# Designing a minibinder against FliT

The target is the flagellar protein FliT from Halomonas.

Target sequence: MTSLNRGERTVTPIDVLRRYERLCELTRVMRTRAQERAWDELIDLQVHYVESVEKLAKSEKGLSFDIAQAERKVELLEEILENDLEVRQHLVERREVLDRQMQGTRNRQSLEQAYGASGRQRSPIHEL

Starting binder sequence: MSERERILRELEESAEAQKELLERVRRGEIDMAEAAEEFKETSKRFAKAFFAYFNGSGPRPFQ

Predicted structure:
């Protein structure tokens, strides 16, 4: 027991690994939704994904991981990156389907908005 | 270059950046702090391009 972080209840290396595990599970669900062409659900999952990544990056600051924890983190990160890459590739390959879905939504929004949409979109990314 | 082409290029580049990061992680060529930071960056880049595409910022949303 060399890590002081084992005694802390706020954020420990074990807590960070749990967050990596949850993030990995989220990417598995995202991959499945992309394979099923469930784009509306994927968009919602992407919002959670970005928020989780930001939280994870913050929670790691200043923490030390022992060798076994670091190796576990690499394994989890590897799967997260693989699943995320598959989602990105599906989107690139299926943009014509996505255009069709956006087409239906846009017609309603156009009638409703006129020109008031800039800056109000539901962007999952904000300046950090 | 059109707006759509710009967004598509961003999507493709973020996918390639993710692939590069994955390969470096697999080869053990990157420190974990660097990997986490790069992971955060590629995710933000991708999400930005992804939602720009869905929100009709592309060159032809439907008109």
């Amino acid at each position: 027991m060399t890590s002081l972080n084992r005694g802390e209840r706020t954020v420990t290396p074990i807590d960070v690994l749990r967050r990596y595990e949850r993030l990995c599970e989220l990417t598995r669900v995202m991959r499945t939704r992309a394979q099923e062409r469930a784009w509306d659900e994927l968009i919602d999952l992407q919002v959670h994904y970005v928020e989780s990544v930001e939280k994870l990056a913050k929670s790691e600051k200043g923490l030390s991981f022992d060798i076994a924890q670091a190796e576990r983190k690499v394994e989890l990160l590897e799967e997260i990156l693989e699943n995320d890459l598959e989602v990105r590739q599906h989107l690139v390959e299926r943009r014509e389907v996505l255009d069709r879905q956006m087409q239906g939504t846009r017609n309603r929004q156009s009638l409703e908005q006129a020109y008031g949409a800039s800056g109000r979109q539901r962007s999952p990314i904000h300046e950090l | 270059m059109s707006e759509r082409e710009r967004i598509l290029r961003e999507l493709e580049e973020s996918a390639e950046a993710q692939k590069e990061l994955l390969e470096r992680v697999r080869r053990g060529e990157i420190d974990m702090a660097e990997a986490a930071e790069e992971f955060k960056e590629t995710s933000k880049r991708f999400a930005k391009a992804f939602f720009a595409y869905f929100n009709g910022s592309g060159p032809r949303p439907f008109q």

All structures and binding effects described here are inferred by computation, and none has been measured.

## Around target R88 and V50, and the binder's tail

Q: Binder Q18, in helix 1, lies against target L81, D84, L85 and R88, with hydrogen bonds to D84 and R88. Does Q18R make the predicted association less stable?

A: No, predicted stability is about the same. The binder shifts, and R18 forms a salt bridge with target D84 and a hydrogen bond to Y49. It also brings positive charge close to target R88, which may cancel the gain. The starting design remains the template, the best design so far, on which each round builds.

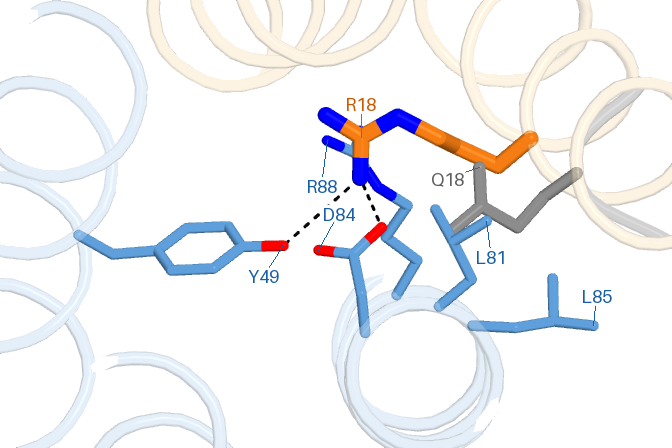
Q18R beside target Y49, D84 and R88, with the old side chain in gray, the new one in orange and target residues in blue. The close-ups each come from a single predicted structure, whose polar contacts are dashed; a bond that most other predictions lack is treated as absent in the text.

Q: Binder F46, in helix 2, rests on target Q46, R88 and L91. Does F46L do anything to predicted binding?

A: Yes, it weakens it, and the mutation is dropped. The variant has no reliable modelled placement, so its contacts are unknown. Leucine may be too small to replace the broad ring between these target side chains.

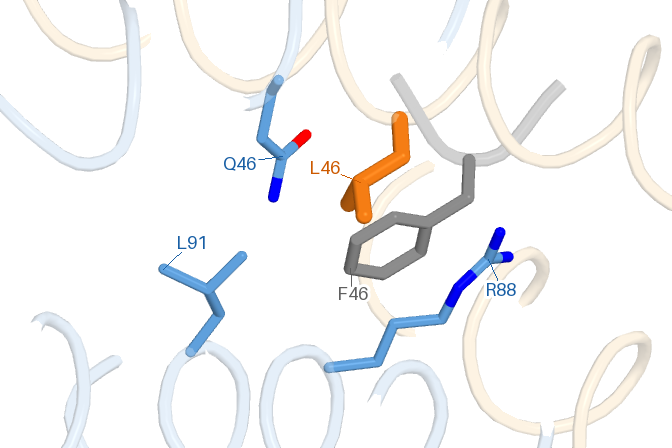
F46L with target Q46, R88 and L91.

Q: Binder P61, in the tail loop, has no lasting contact with the target. Relative to the template, would P61F be expected to raise or lower binding?

A: Neither; binding would likely be unchanged, so proline stays. The binder shifts and F61 only grazes target L98. A ring on a loop probably buries too little surface to help.

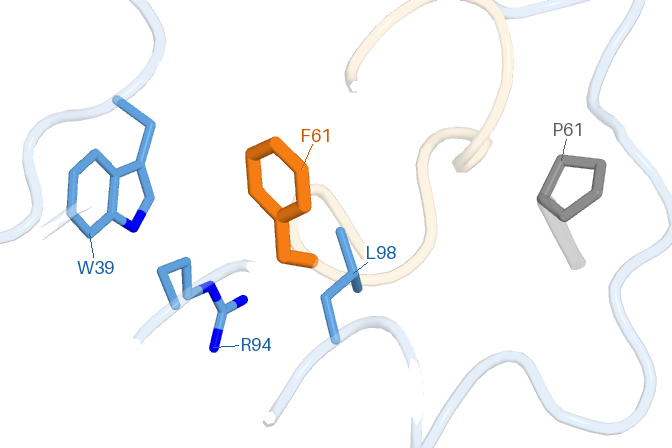
P61F near target W39, R94 and L98, with the old binder laid onto the new pose.

Q: Binder A47, in helix 2, touches target V50. Does A47G make the modelled association less stable?

A: No, modelled stability hardly changes, and alanine is retained. G47 only brushes target Q46 and V50, while in the shifted complex binder K44 forms a salt bridge with target E54. Either the methyl group contributes little or the new bridge compensates.

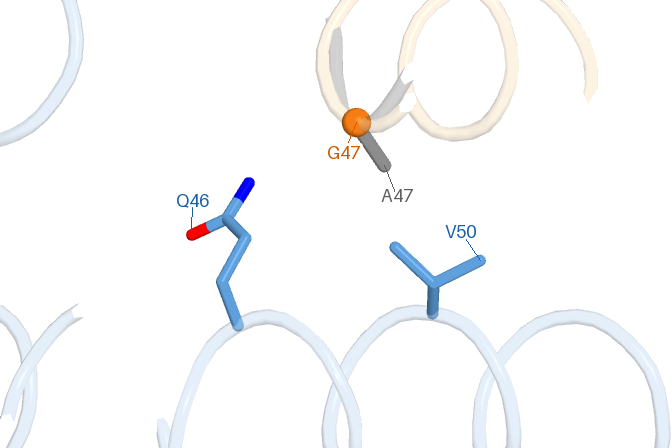
A47G beside target Q46 and V50, with the old binder laid onto the new pose.

## Around target A57, L77 and L81

Q: Binder K40, in helix 2, lies across target V53 and A57. Does K40Y have any effect on predicted binding?

A: Yes, it strengthens it greatly, and this design becomes the template. Y40 touches the same residues, and elsewhere binder T42 gains a hydrogen bond to target R88. Valine and alanine offer nonpolar surface, which a flat ring probably covers better than a flexible, charged lysine.

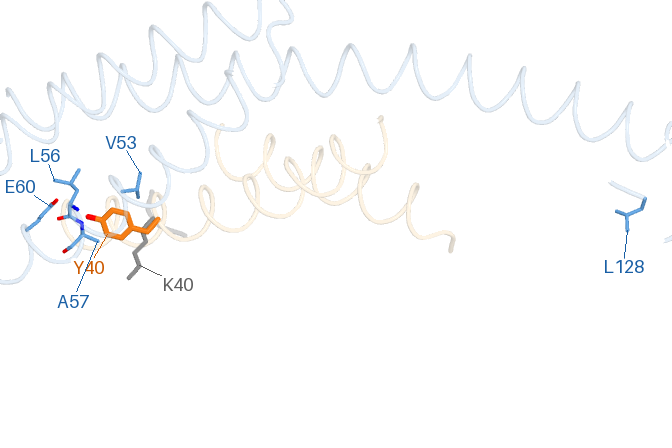
K40Y with target V53, L56, A57 and E60.

Q: Binder L21, in helix 1, sits against target L81. Would L21I be expected to raise or lower binding?

A: Lower it, most likely, and by a lot, so leucine stays. No convincing complex emerges, leaving no contacts to explain the loss. Isoleucine is just as hydrophobic but branches next to the backbone, which may disturb the helix or its fit against the target.

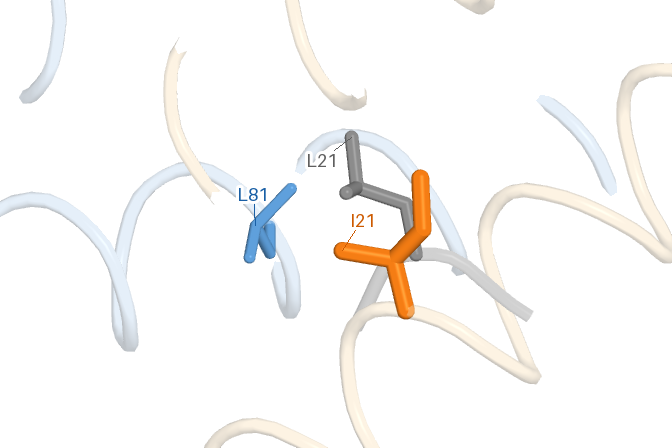
L21I beside target L81.

Q: Binder A35, in helix 2, makes only glancing contact with target L77. Does A35R make the predicted association less stable?

A: Yes, it becomes much less stable, and the mutation is discarded. The variant cannot be placed with confidence. A plausible reason is that the long, charged arginine finds neither room nor a partner beside the target's leucine.

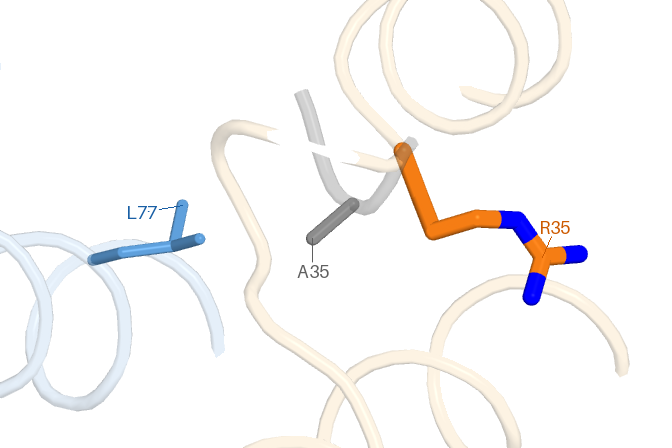
A35R near target L77, with the variant laid onto the earlier design's pose.

## The ends of helix 1 and the patch at target V50

Q: Binder L8, early in helix 1, leans on target R95. Does L8F do anything to computed binding?

A: Yes, it strengthens it, and the template now carries L8F alongside K40Y. F8 keeps the contact with target R95 and also reaches V92, while binder Y53 gains a hydrogen bond to target D99. The larger ring probably helps by spanning the valine and the arginine's hydrocarbon stem.

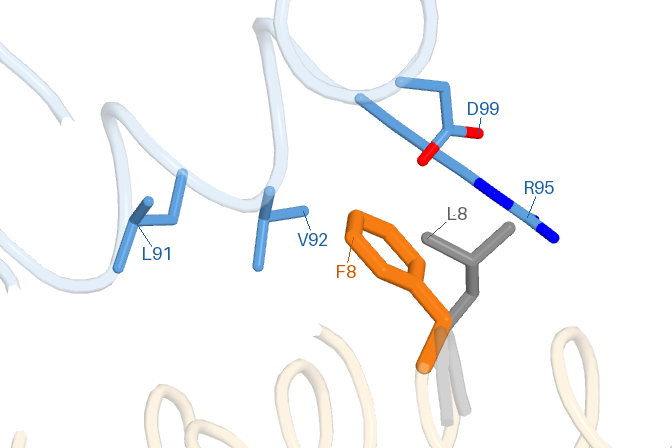
L8F with target L91, V92, R95 and D99.

Q: Binder V25, late in helix 1, contacts target L81. Compared with the template, would V25M be expected to raise or lower binding?

A: Lower it, most likely, so valine is kept. M25 touches target L77 as well as L81, so the contacts alone do not explain the decline. Holding a long, flexible side chain still may cost more than the added contact returns.

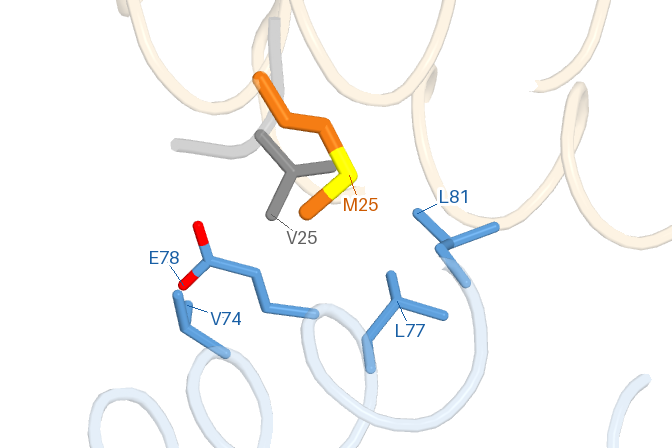
V25M among target V74, L77, E78 and L81.

Q: Binder A47 is the small helix 2 residue facing target V50. Does A47H make the modelled association less stable?

A: Yes, it becomes less stable, and alanine stays. H47 touches target Q46, Y49 and V50 and hydrogen bonds to Q46, but binder Y53 loses its bond to target D99. Since glycine is tolerated here, the position probably suits small residues better than a bulky polar ring.

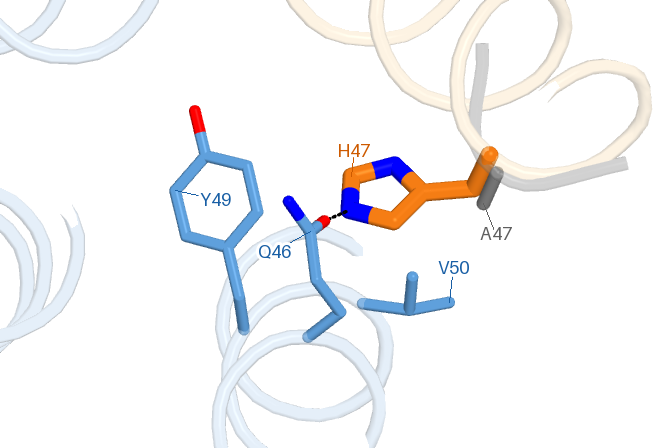
A47H with target Q46, Y49 and V50.

## Along the binder's helix 2

Q: Binder A36 scarcely reaches target Y20 and E60. Does A36L change predicted binding at all?

A: Yes, it strengthens it greatly, and A36L joins K40Y and L8F in the template. L36 nestles against target Y20, L56, A57 and E60, apparently filling a largely nonpolar hollow that alanine leaves open.

Nearby contacts rearrange too. Binder V25 reaches target L77, binder M32 reaches target Y20, and binder E37 forms a salt bridge with target K61. Meanwhile binder R26 loses its bridge to target E78, and binder F39 leaves target L23 and L77.

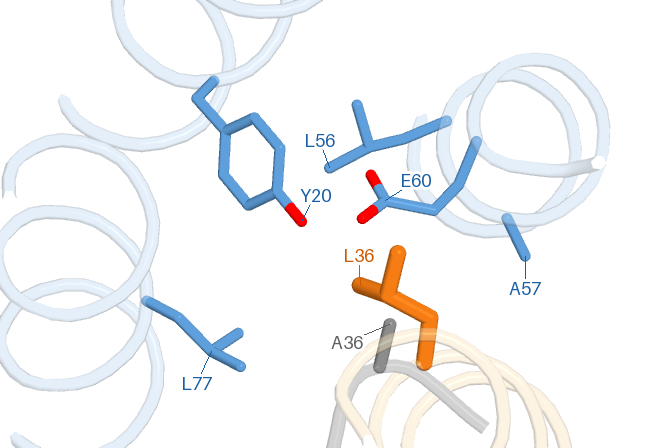
A36L among target Y20, L56, A57 and E60.

Q: Binder T42 hydrogen bonds to target R88. Would T42N be expected to raise or lower binding?

A: Neither; it would likely leave binding as it is, and the template is unchanged. N42 only skims target R88, and a few other contacts lapse, including the hydrogen bond from binder Y53 to target R95. Threonine's bond therefore seems dispensable, perhaps because water can satisfy the same polar groups.

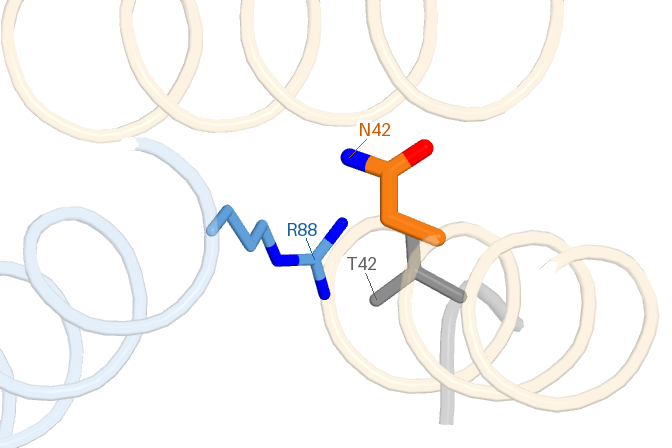
T42N beside target R88.

Q: Binder F51 rests on target I43. Does F51Y make the predicted association less stable?

A: No, predicted stability is much the same, so phenylalanine remains. Y51 keeps the contact with target I43, hydrogen bonds to its backbone and touches Q46. Binder S14 and Y53 lose bonds to target R88 and R95, respectively. The ring, common to both residues, probably matters more than the hydroxyl.

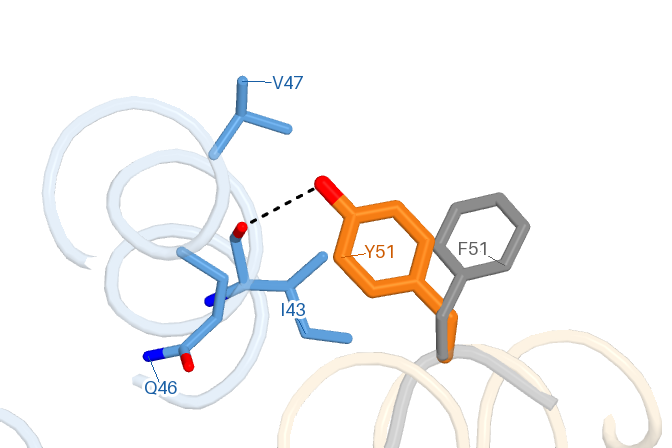
F51Y with target I43, Q46 and V47.

Q: Binder F39 sits among target Y49, V53, I80 and L81. Does F39L do anything to modelled binding?

A: Not really, it is predicted to be neutral and is not carried forward. L39 retains only target V53 and L81. Binder Q18 and S43 gain hydrogen bonds to target R88, and Q18 also bonds to the backbone of target L81. These may offset the reduced packing, or a smaller hydrophobic residue may simply suffice.

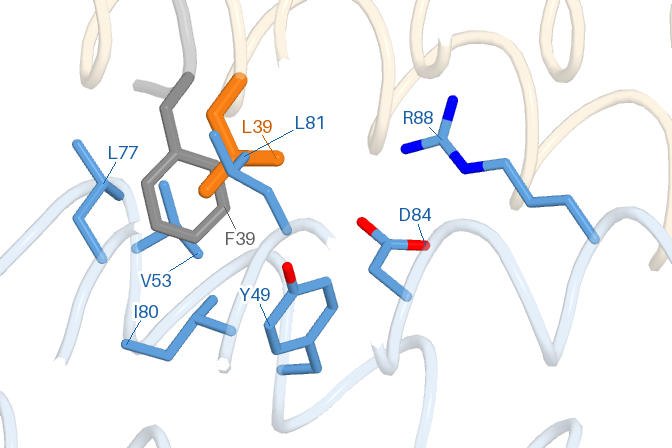
F39L among target Y49, V53, I80 and L81.

## The binder's helices near target R88, R95 and E60

Q: Binder A15, in helix 1, touches target R88. Relative to the template, would A15V be expected to raise or lower binding?

A: Neither; binding would likely stay level, and alanine is kept. V15 additionally reaches target Q89 and V92, while binder S14 and Y53 lose their bonds to target R88 and R95. There seems to be room for valine but little net reward.

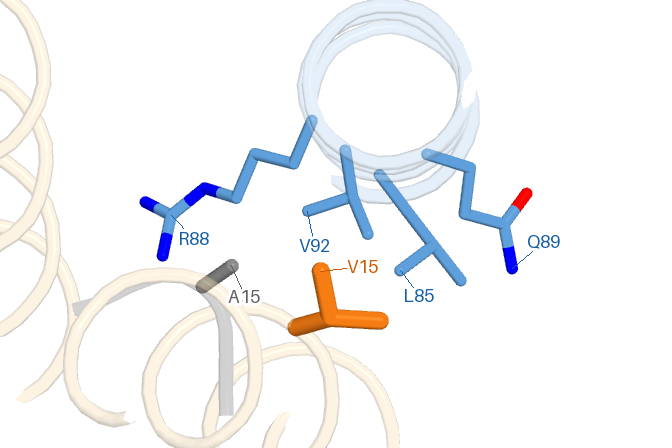
A15V with target L85, R88, Q89 and V92.

Q: Binder R4, at the start of helix 1, is only in marginal contact with target R95 and D99. Does R4E make the computed association less stable?

A: No, computed stability is about the same, and the template stands. E4 just grazes target R95, with no salt bridge, and the same bonds from binder S14 and Y53 disappear. This position is probably too peripheral for its charge to matter.

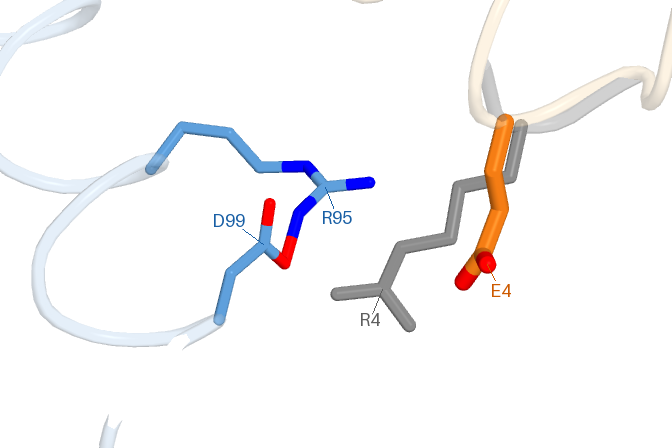
R4E near target R95 and D99.

Q: Binder L36, in helix 2, contacts target Y20, L56, A57 and E60. Does L36Q do anything to predicted binding?

A: Yes, it weakens it sharply, so leucine stays. Q36 hydrogen bonds to target E60 and still touches A57, but loses Y20 and L56. The neighbouring contacts that binder V25, M32 and E37 gained with A36L also vanish. Alanine and glutamine both fare much worse than leucine, suggesting that this hollow needs bulk and nonpolar character together.

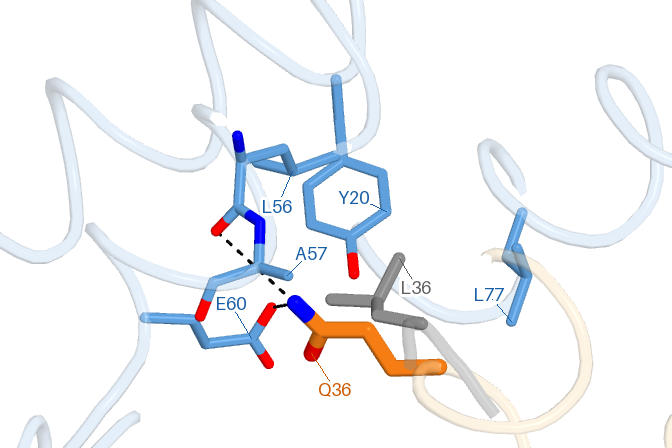
L36Q among target Y20, L56, A57 and E60.

## The whole interface

The best design combines K40Y, L8F and A36L. It is predicted to bind far better than the starting design, and its interface is modelled with confidence.

Final binder sequence: MSERERIFRELEESAEAQKELLERVRRGEIDMAEALEEFYETSKRFAKAFFAYFNGSGPRPFQ

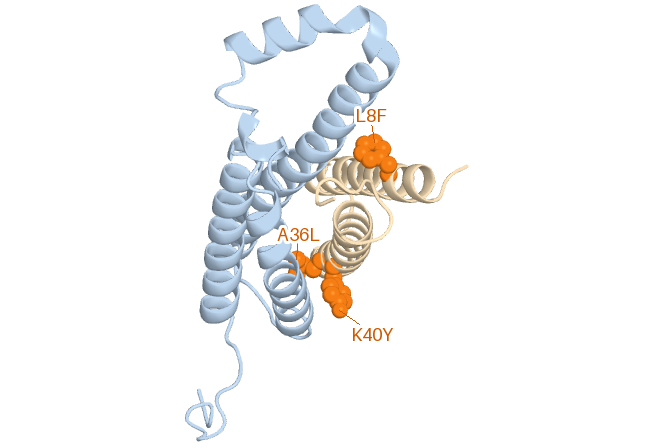
The final complex, with the target in pale blue, the binder in pale orange and the side chains that differ from the start as orange spheres.

## What FliT wants from a binder

The predictions favor nonpolar side chains shaped to fit each patch. The largest gains come from binder L36, in the hollow by target Y20, L56 and A57, and binder Y40, which in the final model covers target V50, V53 and E54 and hydrogen bonds to E54. Binder F8 adds a useful ring over target V92 and R95.

The models also prefer leucine at binder position 21 and valine at 25, both against target L81, and phenylalanine at 46, against target R88 and L91. Binder positions 35 and 47 appear best kept small, while 39 accepts phenylalanine or leucine and 51 accepts phenylalanine or tyrosine. Binder M32, F50 and F54 supply further nonpolar contact, though their importance is untested.

The substitutions tried at binder positions 4, 15, 18, 42 and 61 make little predicted difference, and an added hydrogen bond or salt bridge is no guarantee of improvement. The predictions argue against a tiny or polar residue at binder position 36, arginine at 35, histidine at 47, and even the conservative-looking swaps L21I, V25M and F46L.